Designing an antibody Fv against a galectin-2-like protein

Target, a galectin-2-like protein from Eutheria: MEMKMGMTFTIKGKIHNCIDSFYIKLGQGKDLLNLVFNPRFDESAIVLNSWDGTNWGQELRVDHMCFSPGSDVKFTMVFQGNQFQVTLPDGYVISFPNRTSALRLCKWSLRLLLSS

Starting Fv, with heavy (H:) and light (L:) chains each numbered sequentially: VH: QVQLPESGPRLVKPSETLSLTCSVSGESINKSDDYWTWIRQHPGKGLEWIGNIDFVMFKLYSPSLKTRLTISIDTSKNQFYLRLNSATAADTAVYYCARATSDDDLESDDPYYMDVWGQGTTVTVSS VL: DIVMTQSPLSLPVTPGEPASISCRSSQSLLDSYGYSYLDWYLQKPGQSPQLLIYLASNRFSGVPDRFSGSGSGTYFTLKISRVEAEDVGVYYCMQSLHGFATFGQGTKVEIK

Backbone model:
Amino acid sequence: MEMKMGMTFTIKGKIHNCIDSFYIKLGQGKDLLNLVFNPRFDESAIVLNSWDGTNWGQELRVDHMCFSPGSDVKFTMVFQGNQFQVTLPDGYVISFPNRTSALRLCKWSLRLLLSS
Amino acid sequence: QVQLPESGPRLVKPSETLSLTCSVSGESINKSDDYWTWIRQHPGKGLEWIGNIDFVMFKLYSPSLKTRLTISIDTSKNQFYLRLNSATAADTAVYYCARATSDDDLESDDPYYMDVWGQGTTVTVSS
Amino acid sequence: DIVMTQSPLSLPVTPGEPASISCRSSQSLLDSYGYSYLDWYLQKPGQSPQLLIYLASNRFSGVPDRFSGSGSGTYFTLKISRVEAEDVGVYYCMQSLHGFATFGQGTKVEIK
Repeated sequence: MEMKMGMTFTIKGKIHNCIDSFYIKLGQGKDLLNLVFNPRFDESAIVLNSWDGTNWGQELRVDHMCFSPGSDVKFTMVFQGNQFQVTLPDGYVISFPNRTSALRLCKWSLRLLLSS
Repeated sequence: QVQLPESGPRLVKPSETLSLTCSVSGESINKSDDYWTWIRQHPGKGLEWIGNIDFVMFKLYSPSLKTRLTISIDTSKNQFYLRLNSATAADTAVYYCARATSDDDLESDDPYYMDVWGQGTTVTVSS
Repeated sequence: DIVMTQSPLSLPVTPGEPASISCRSSQSLLDSYGYSYLDWYLQKPGQSPQLLIYLASNRFSGVPDRFSGSGSGTYFTLKISRVEAEDVGVYYCMQSLHGFATFGQGTKVEIK
């Protein structure tokens, strides 16, 4: 699936009840990740970062945890070209910079979120 | 050529912690499609998946072991680890580490398969 | 809690003859794209397991073409078109749907 500038990616599903975190990866390729969105239940924080194939970028940590294992969720991500905008299930908005000049993303995956 | 030697104590006393190391050689542990995996095999029995970890420290544990289990990763040493607390004789097994990887050319929900296995190390839990 | 059931558990074979092993899951192994998360592994005597088939039907690199996998959803088959002496060992199916993996009990293939 290709994600173009201005596209909204709606995530709807059920979080698995036996996990310590889940994540969504969006990138230009398997080892060039523009956004890793990683709610961590064991740290009570949402962690966002980028991977350039060699190094992690500067981590953004958000203490606004509105996810829990075993719960149903619905939230959105918008790729705006210069940034990503993530709207959490309760309406809280996180902005994360796109650290490359890419206008199209072609690699994504969900980990341990049962889609509907 | 990727190799995954397992190491650690071969004898563990009951109630103590079983601790193993998998050393990854021939590639970096910092790949986004790889899941670094522990599997065990009890004497005369089949394979049992224990859990895995990836380079973002995303962990997945067998529900039957989750309360005693810690899997961790050290990217600077290119190693990942198994800790199993409160060992009993039922934990006696051959322990394997494995690389689970996914086919990144497929549009899918991120399947994986274990394409590289270590040689295995026998751990005995006995008083 | 997906249970994998193999049949048979013991399979004596004559070299040159075909062999077939089945694997049944307690739940569908299909993802939203139609892939079945079912793999086959072989553990030869005294060795670590090795991958044979992934995603039900894809032969792993270096695996001889006498091995084939088929099936979808809940029922899967591994076939060996012409068994060779080196094919002895224990065959396992494994599911990895939702990231948690479970193995079947194993099928011991041996020369009779």

All complexes described here are computer models, and all binding outcomes are predictions drawn from them rather than measurements.

1. The first variant combines H:N30L, H:Y35D and L:H98Q, and is predicted to bind far more tightly than the starting Fv. In CDR-H1, H:Leu30 offers the target's Trp51 a more hydrophobic partner than asparagine, while H:Asp35 forms a salt bridge with Arg111 where tyrosine only lay against it. In CDR-L3, L:Gln98 keeps contact with Leu114 but gives up His16. H:Val56 also reaches Val36 and Asn38. The replacements cannot be credited separately here, and together they become the working design.

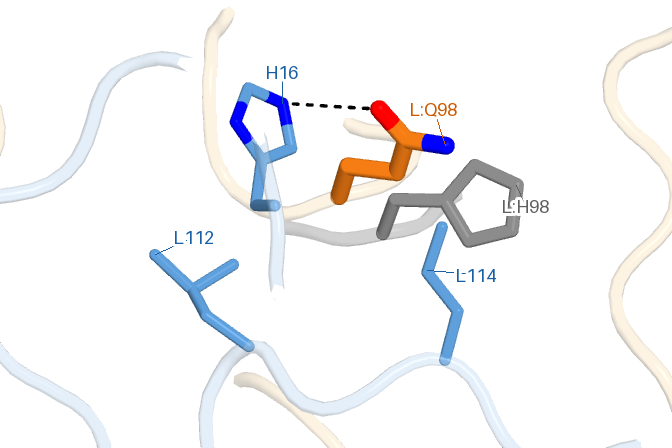
L:H98Q beside His16, Leu112 and Leu114, with the old side chain gray, the new one orange and target residues blue. Only one of the repeated predictions is pictured each time, with dashes for its possible hydrogen bonds; only those that persist from model to model count as bonds in the text.

2. The H:D54Y form is modelled to grip the target far less tightly than the working design. H:Asp54, in CDR-H2, hydrogen-bonds to Tyr23 and pairs with Arg111, both on target strands. Tyrosine rests against Tyr23 and hydrogen-bonds to Lys25, but loses both original bonds, and the Fv moves on the target. A bulky, neutral ring seems a poor substitute for a short acid here, and aspartate stays.

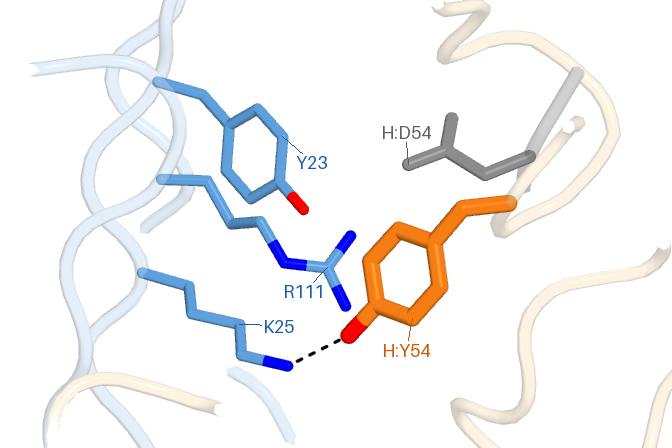
H:D54Y with the target's Tyr23, Lys25 and Arg111.

3. With H:D110Q, binding is expected to increase. This CDR-H3 residue exchanges a salt bridge with Arg111 for glancing contact with Arg111 and Leu113, so the contacts alone do not explain the gain. Possibly, with H:Asp35 and H:Asp54 already near that arginine, another carboxylate adds more repulsion than attraction. H:Gln110 joins the working design.

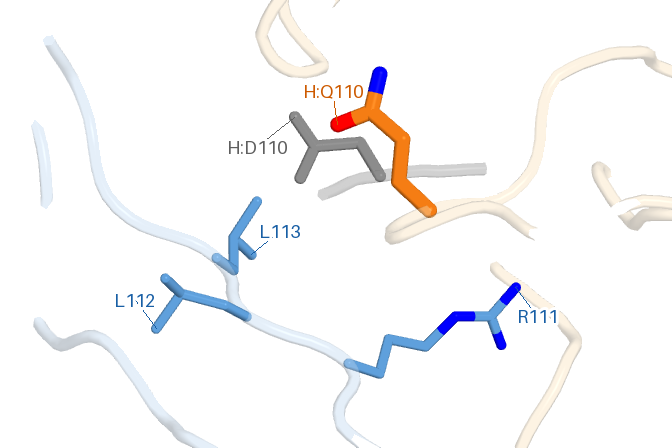
H:D110Q with the target's Arg111, Leu112 and Leu113.

4. Next come H:D54Y, H:F55T and H:Y61Q, and the resulting Fv is predicted to be a far looser binder. H:Tyr54 again forfeits the hydrogen bond to Tyr23. H:Phe55 lies against Leu33, Trp51 and Trp56, whereas threonine finds no lasting partner. H:61 only grazes Asp20 in either form. The Fv changes position, and none of the replacements is kept. Since H:D54Y is costly by itself, the share of the others is uncertain.

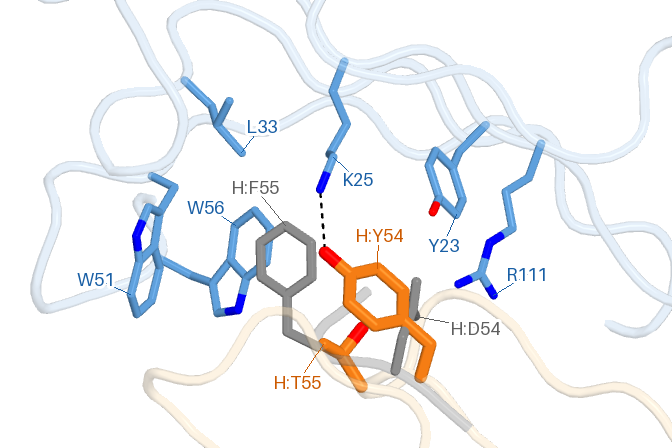
H:D54Y and H:F55T with the target's Tyr23, Lys25, Leu33, Trp51, Trp56 and Arg111.

5. The L:L30V form is computed to hold the target about as tightly as the working design. Neither leucine nor valine at this CDR-L1 position makes sustained contact with the target, so shortening the side chain probably matters little. Leucine is retained.

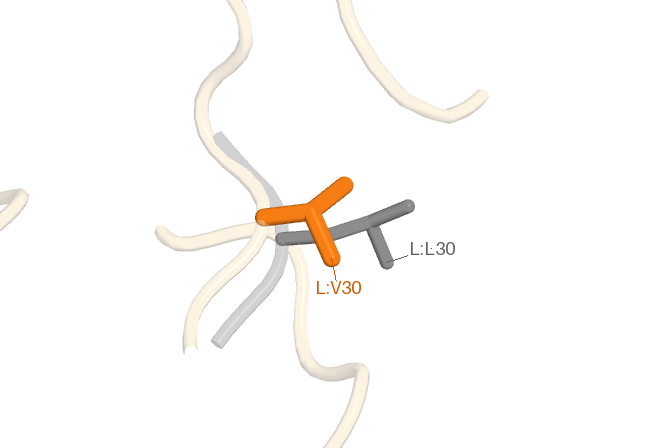
L:L30V, with no target residue near enough to be drawn.

6. Once H:Q110E is introduced, binding is expected to decrease. Glutamine brushes Arg111 and Leu113; glutamate brushes Leu110, Arg111 and Leu112 without forming a salt bridge. The two side chains are nearly the same size, which points to the charge as the liability, as variant 3 also suggests. Glutamine stays.

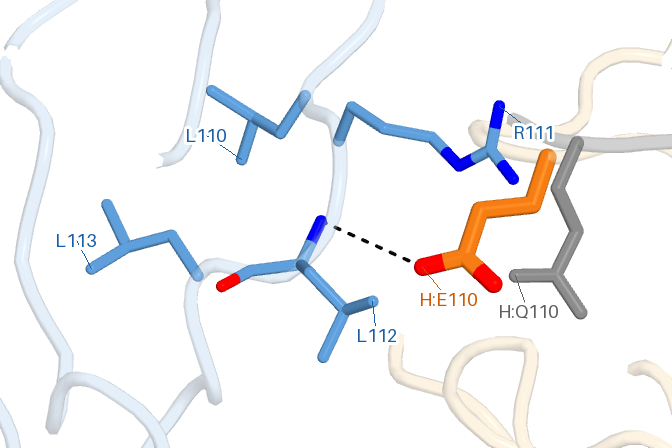
H:Q110E with the target's Leu110, Arg111, Leu112 and Leu113.

7. This variant joins H:F55L to two reversions, H:Q110D and L:Q98H, and is predicted to bind far more loosely. H:Leu55 still meets Trp51 and Trp56 but loses Leu33 and the backbone hydrogen bond to Trp56. H:Asp110 regains its salt bridge with Arg111, and L:His98 settles against Leu114, while H:Asp33 parts from Lys30. A smaller side chain at H:55 and the restored acid may both contribute. The working design is unchanged.

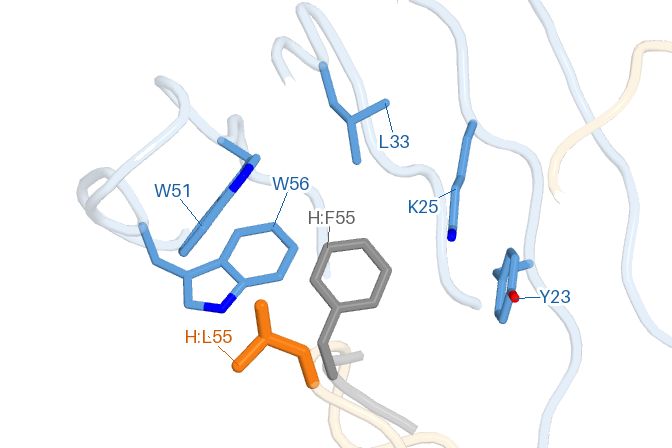
H:F55L with the target's Tyr23, Lys25, Leu33, Trp51 and Trp56.

8. The H:F58I form is modelled to grip about as tightly as the working design. In CDR-H2, phenylalanine covers Ser21, Phe22 and Tyr23, while isoleucine touches Tyr23 and Leu112. Nearby, H:Val56 loses Val36 and Asn38, and H:Asp33 trades Lys30 for Lys25 and Lys107. The position appears to accept a sizeable hydrophobic side chain without requiring a ring. Phenylalanine is kept.

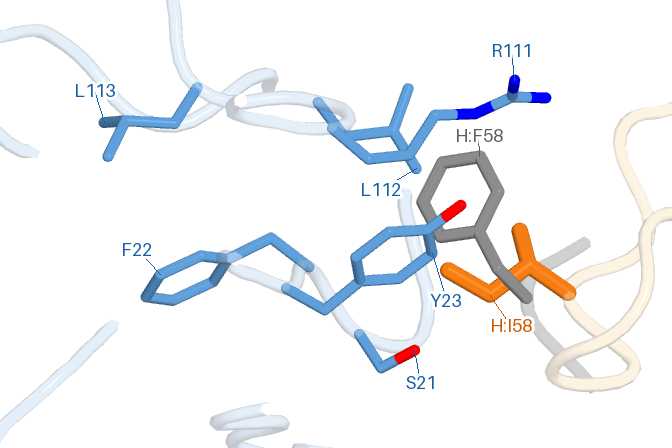
H:F58I with the target's Ser21, Phe22, Tyr23, Arg111, Leu112 and Leu113.

9. With H:K59S, binding is expected to fall. The CDR-H2 lysine only skims the target's Asp42, and serine makes no persistent contact. H:Val56 also draws away from Val36 and Asn38. The lysine may supply a weak electrostatic attraction or help position its loop, though so marginal a contact leaves the cause uncertain. It remains in the working design.

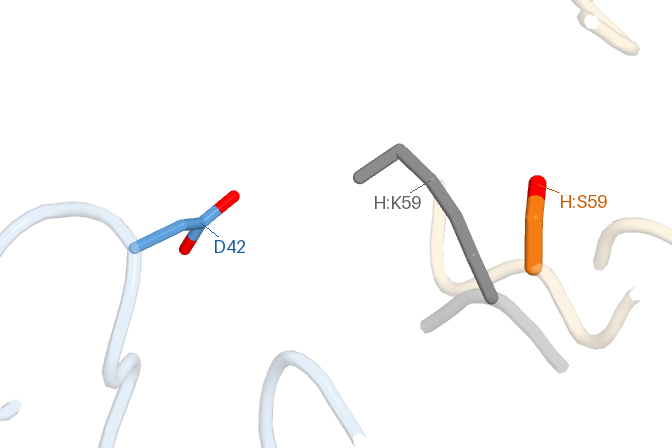
H:K59S with the target's Asp42.

10. The replacement H:D34K yields a predicted tighter binder than the working design. Neither side chain at this CDR-H1 position stays in touch with the target, so the contacts give no explanation. Reversing a charge between H:Asp33 and H:Asp35 might ease repulsion within the loop, but that is conjecture. H:Lys34 is carried forward.

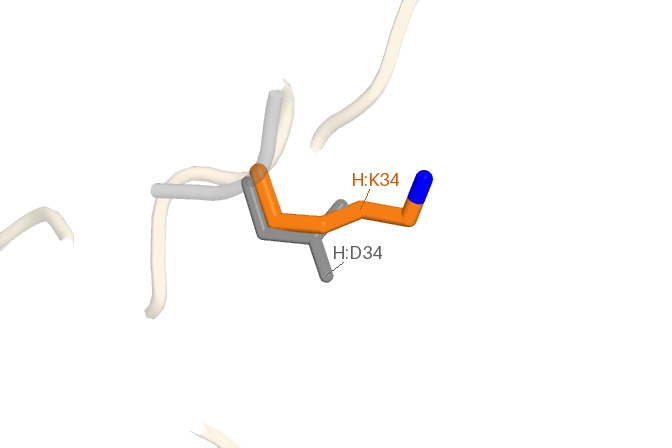
H:D34K, with no target residue near enough to be drawn.

11. The H:F55L form, now without other replacements, is computed to grip less tightly. As in variant 7, leucine reaches Trp51 and Trp56 but gives up Leu33 and the backbone hydrogen bond to Trp56. A new backbone hydrogen bond from H:Ser32 to Asp31 does not compensate. The broad phenyl ring probably fills the space beside the two tryptophans better, and it stays.

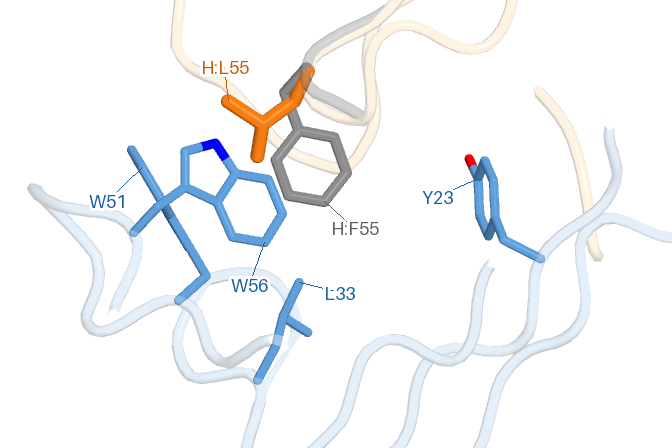
H:F55L with the target's Tyr23, Leu33, Trp51 and Trp56.

12. When L:Q98H is made alone, binding is expected to stay roughly level. Both side chains rest against Leu114, and added contacts elsewhere, including H:Tyr112 with Arg111 and L:Phe100 with Cys18, bring no clear advantage. This suggests that the gain in variant 1 comes mainly from its heavy-chain replacements. Glutamine is retained.

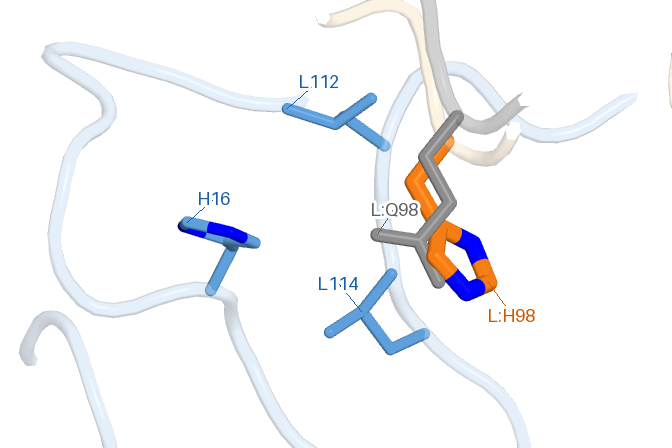
L:Q98H with the target's His16, Leu112 and Leu114.

13. The replacement H:F55V produces a looser binder in the prediction. Valine touches only Trp56, abandoning Leu33 and Trp51. H:Leu30 and H:Ser32 pick up contacts with Trp56, but H:Asp54 loses its bonds to Tyr23 and Arg111. Together with the leucine result, this implies that hydrophobicity alone is insufficient at H:55, where size and shape also count. Phenylalanine remains.

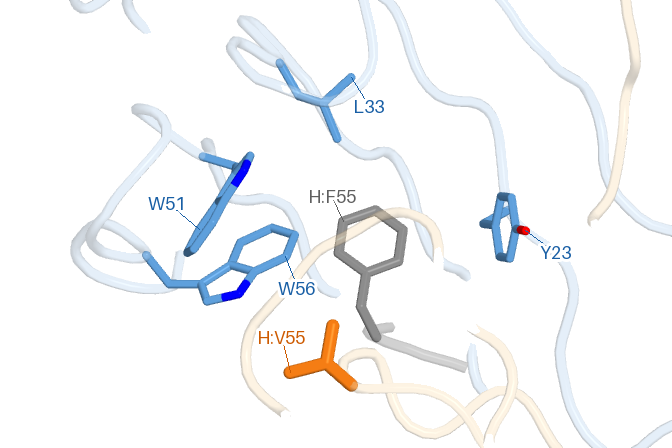
H:F55V with the target's Tyr23, Leu33, Trp51 and Trp56.

14. The H:L30F form is modelled to hold the target less tightly. Leucine lies against Trp51, and phenylalanine extends to Trp56 as well, so lost contact does not account for the result. A second ring may fit awkwardly beside tryptophans that H:Phe55 already engages. Leucine stays in the working design.

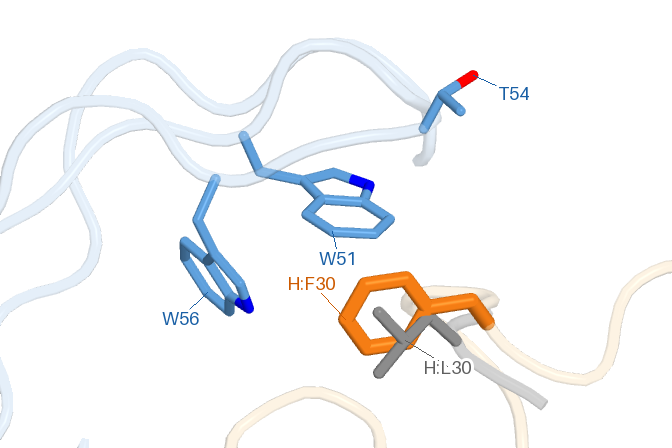
H:L30F with the target's Trp51, Thr54 and Trp56.

15. With H:D35A, H:S102G and H:Q110D together, binding is expected to remain about the same. H:Ala35 drops the salt bridge to Arg111, and H:Asp110 forms one instead. H:102, in CDR-H3, stays clear of the target in both forms, while H:Asp109 gains salt bridges to Lys25 and Lys107. One reading is that an acid at H:110 is tolerated once the acid at H:35 is gone, although the replacements are not separated. The variant is not adopted.

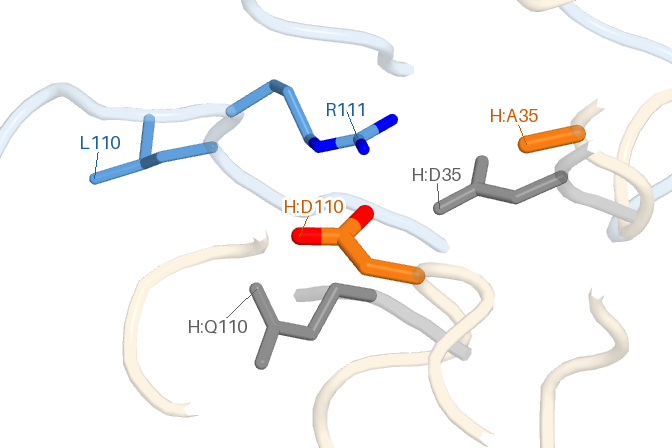
H:Q110D and H:D35A with the target's Leu110 and Arg111.

16. The combination of H:D33S, H:D54A and H:F58D gives a predicted far looser binder. H:Ser33 cannot keep the salt bridge to Lys30, and H:Ala54 loses the bonds to Tyr23 and Arg111. H:Asp58 leaves the surface around Tyr23 and Leu112, hydrogen-bonding to Ser21 and Asn38 and pairing with Arg40, but coming close to the like-charged Glu43. The Fv shifts, and CDR-L3 releases His16 and Leu114. The new polar contacts apparently cannot offset these combined losses, and the working design stands.

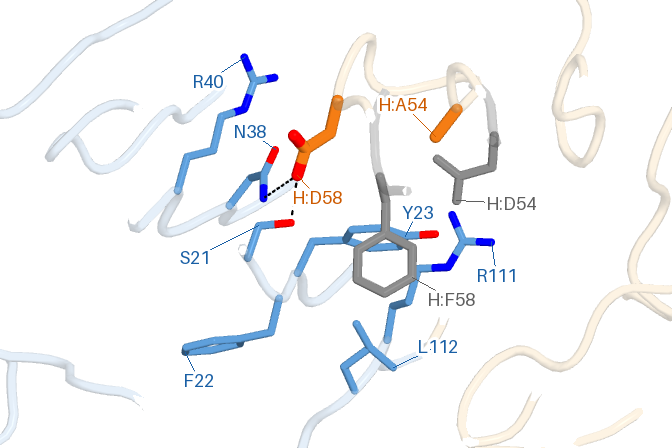
H:F58D and H:D54A with the target's Ser21, Phe22, Tyr23, Asn38, Arg40, Arg111 and Leu112.

17. The form carrying H:N52T, H:F58G and L:F100T is computed to grip less tightly. H:52 only grazes Arg111 either way. H:Gly58 has no side chain to cover Tyr23 and its neighbors, and L:Thr100 loses His16. The Fv settles differently, with H:Asp54 losing its bonds to Tyr23 and Arg111 and H:Phe55 leaving Trp51. Removing the two rings is a plausible cause, though neither is isolated. These replacements are set aside.

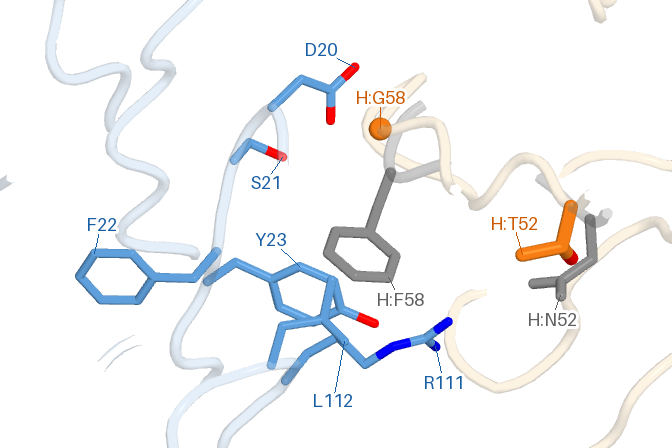
H:F58G and H:N52T with the target's Asp20, Ser21, Phe22, Tyr23, Arg111 and Leu112.

The best design overall is variant 10, which carries H:N30L, H:D34K, H:Y35D, H:D110Q and L:H98Q. Its interface is modelled with confidence, and it is predicted to bind far more tightly than the starting Fv.

Final sequence: VH: QVQLPESGPRLVKPSETLSLTCSVSGESILKSDKDWTWIRQHPGKGLEWIGNIDFVMFKLYSPSLKTRLTISIDTSKNQFYLRLNSATAADTAVYYCARATSDDDLESDQPYYMDVWGQGTTVTVSS VL: DIVMTQSPLSLPVTPGEPASISCRSSQSLLDSYGYSYLDWYLQKPGQSPQLLIYLASNRFSGVPDRFSGSGSGTYFTLKISRVEAEDVGVYYCMQSLQGFATFGQGTKVEIK

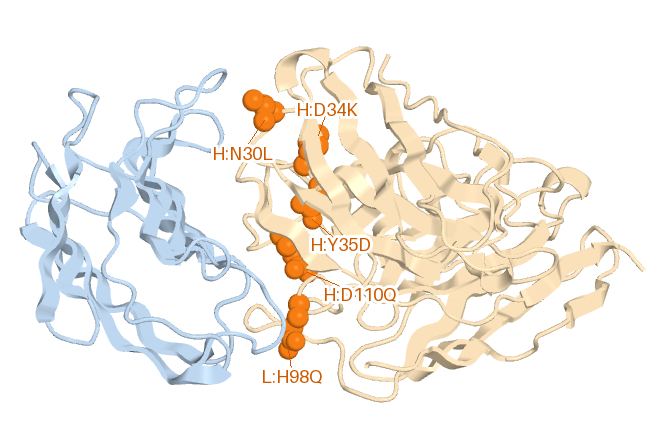
The final complex, with the target pale blue, the Fv pale orange and side chains that differ from the start as orange spheres.

Against this target, the predictions favor an interface carried mainly by CDR-H2 and CDR-H1. The hydrophobic patch of Leu33, Trp51 and Trp56 is best served by phenylalanine at H:55, with leucine rather than phenylalanine at H:30. H:Val56 bridges Trp56 and the strand residues Tyr23, Val36 and Asn38, and H:58 suits a large hydrophobic side chain, phenylalanine or isoleucine, against Tyr23 and Leu112. CDR-L3 adds edge contacts through L:Phe100 at His16 and either glutamine or histidine at L:98 against Leu114.

Among polar positions, the models favor aspartate at H:54, where it engages both Tyr23 and Arg111, and they retain H:Asp35 at Arg111 and H:Asp33 at Lys30. They also prefer neutral glutamine at H:110 and lysines at H:34 and H:59, although those lysines make little or no direct contact. The changes to avoid are a bulky ring at H:54, a smaller side chain at H:55, an extra acid at H:110 while H:Asp35 is present, and probably a tiny or charged residue at H:58.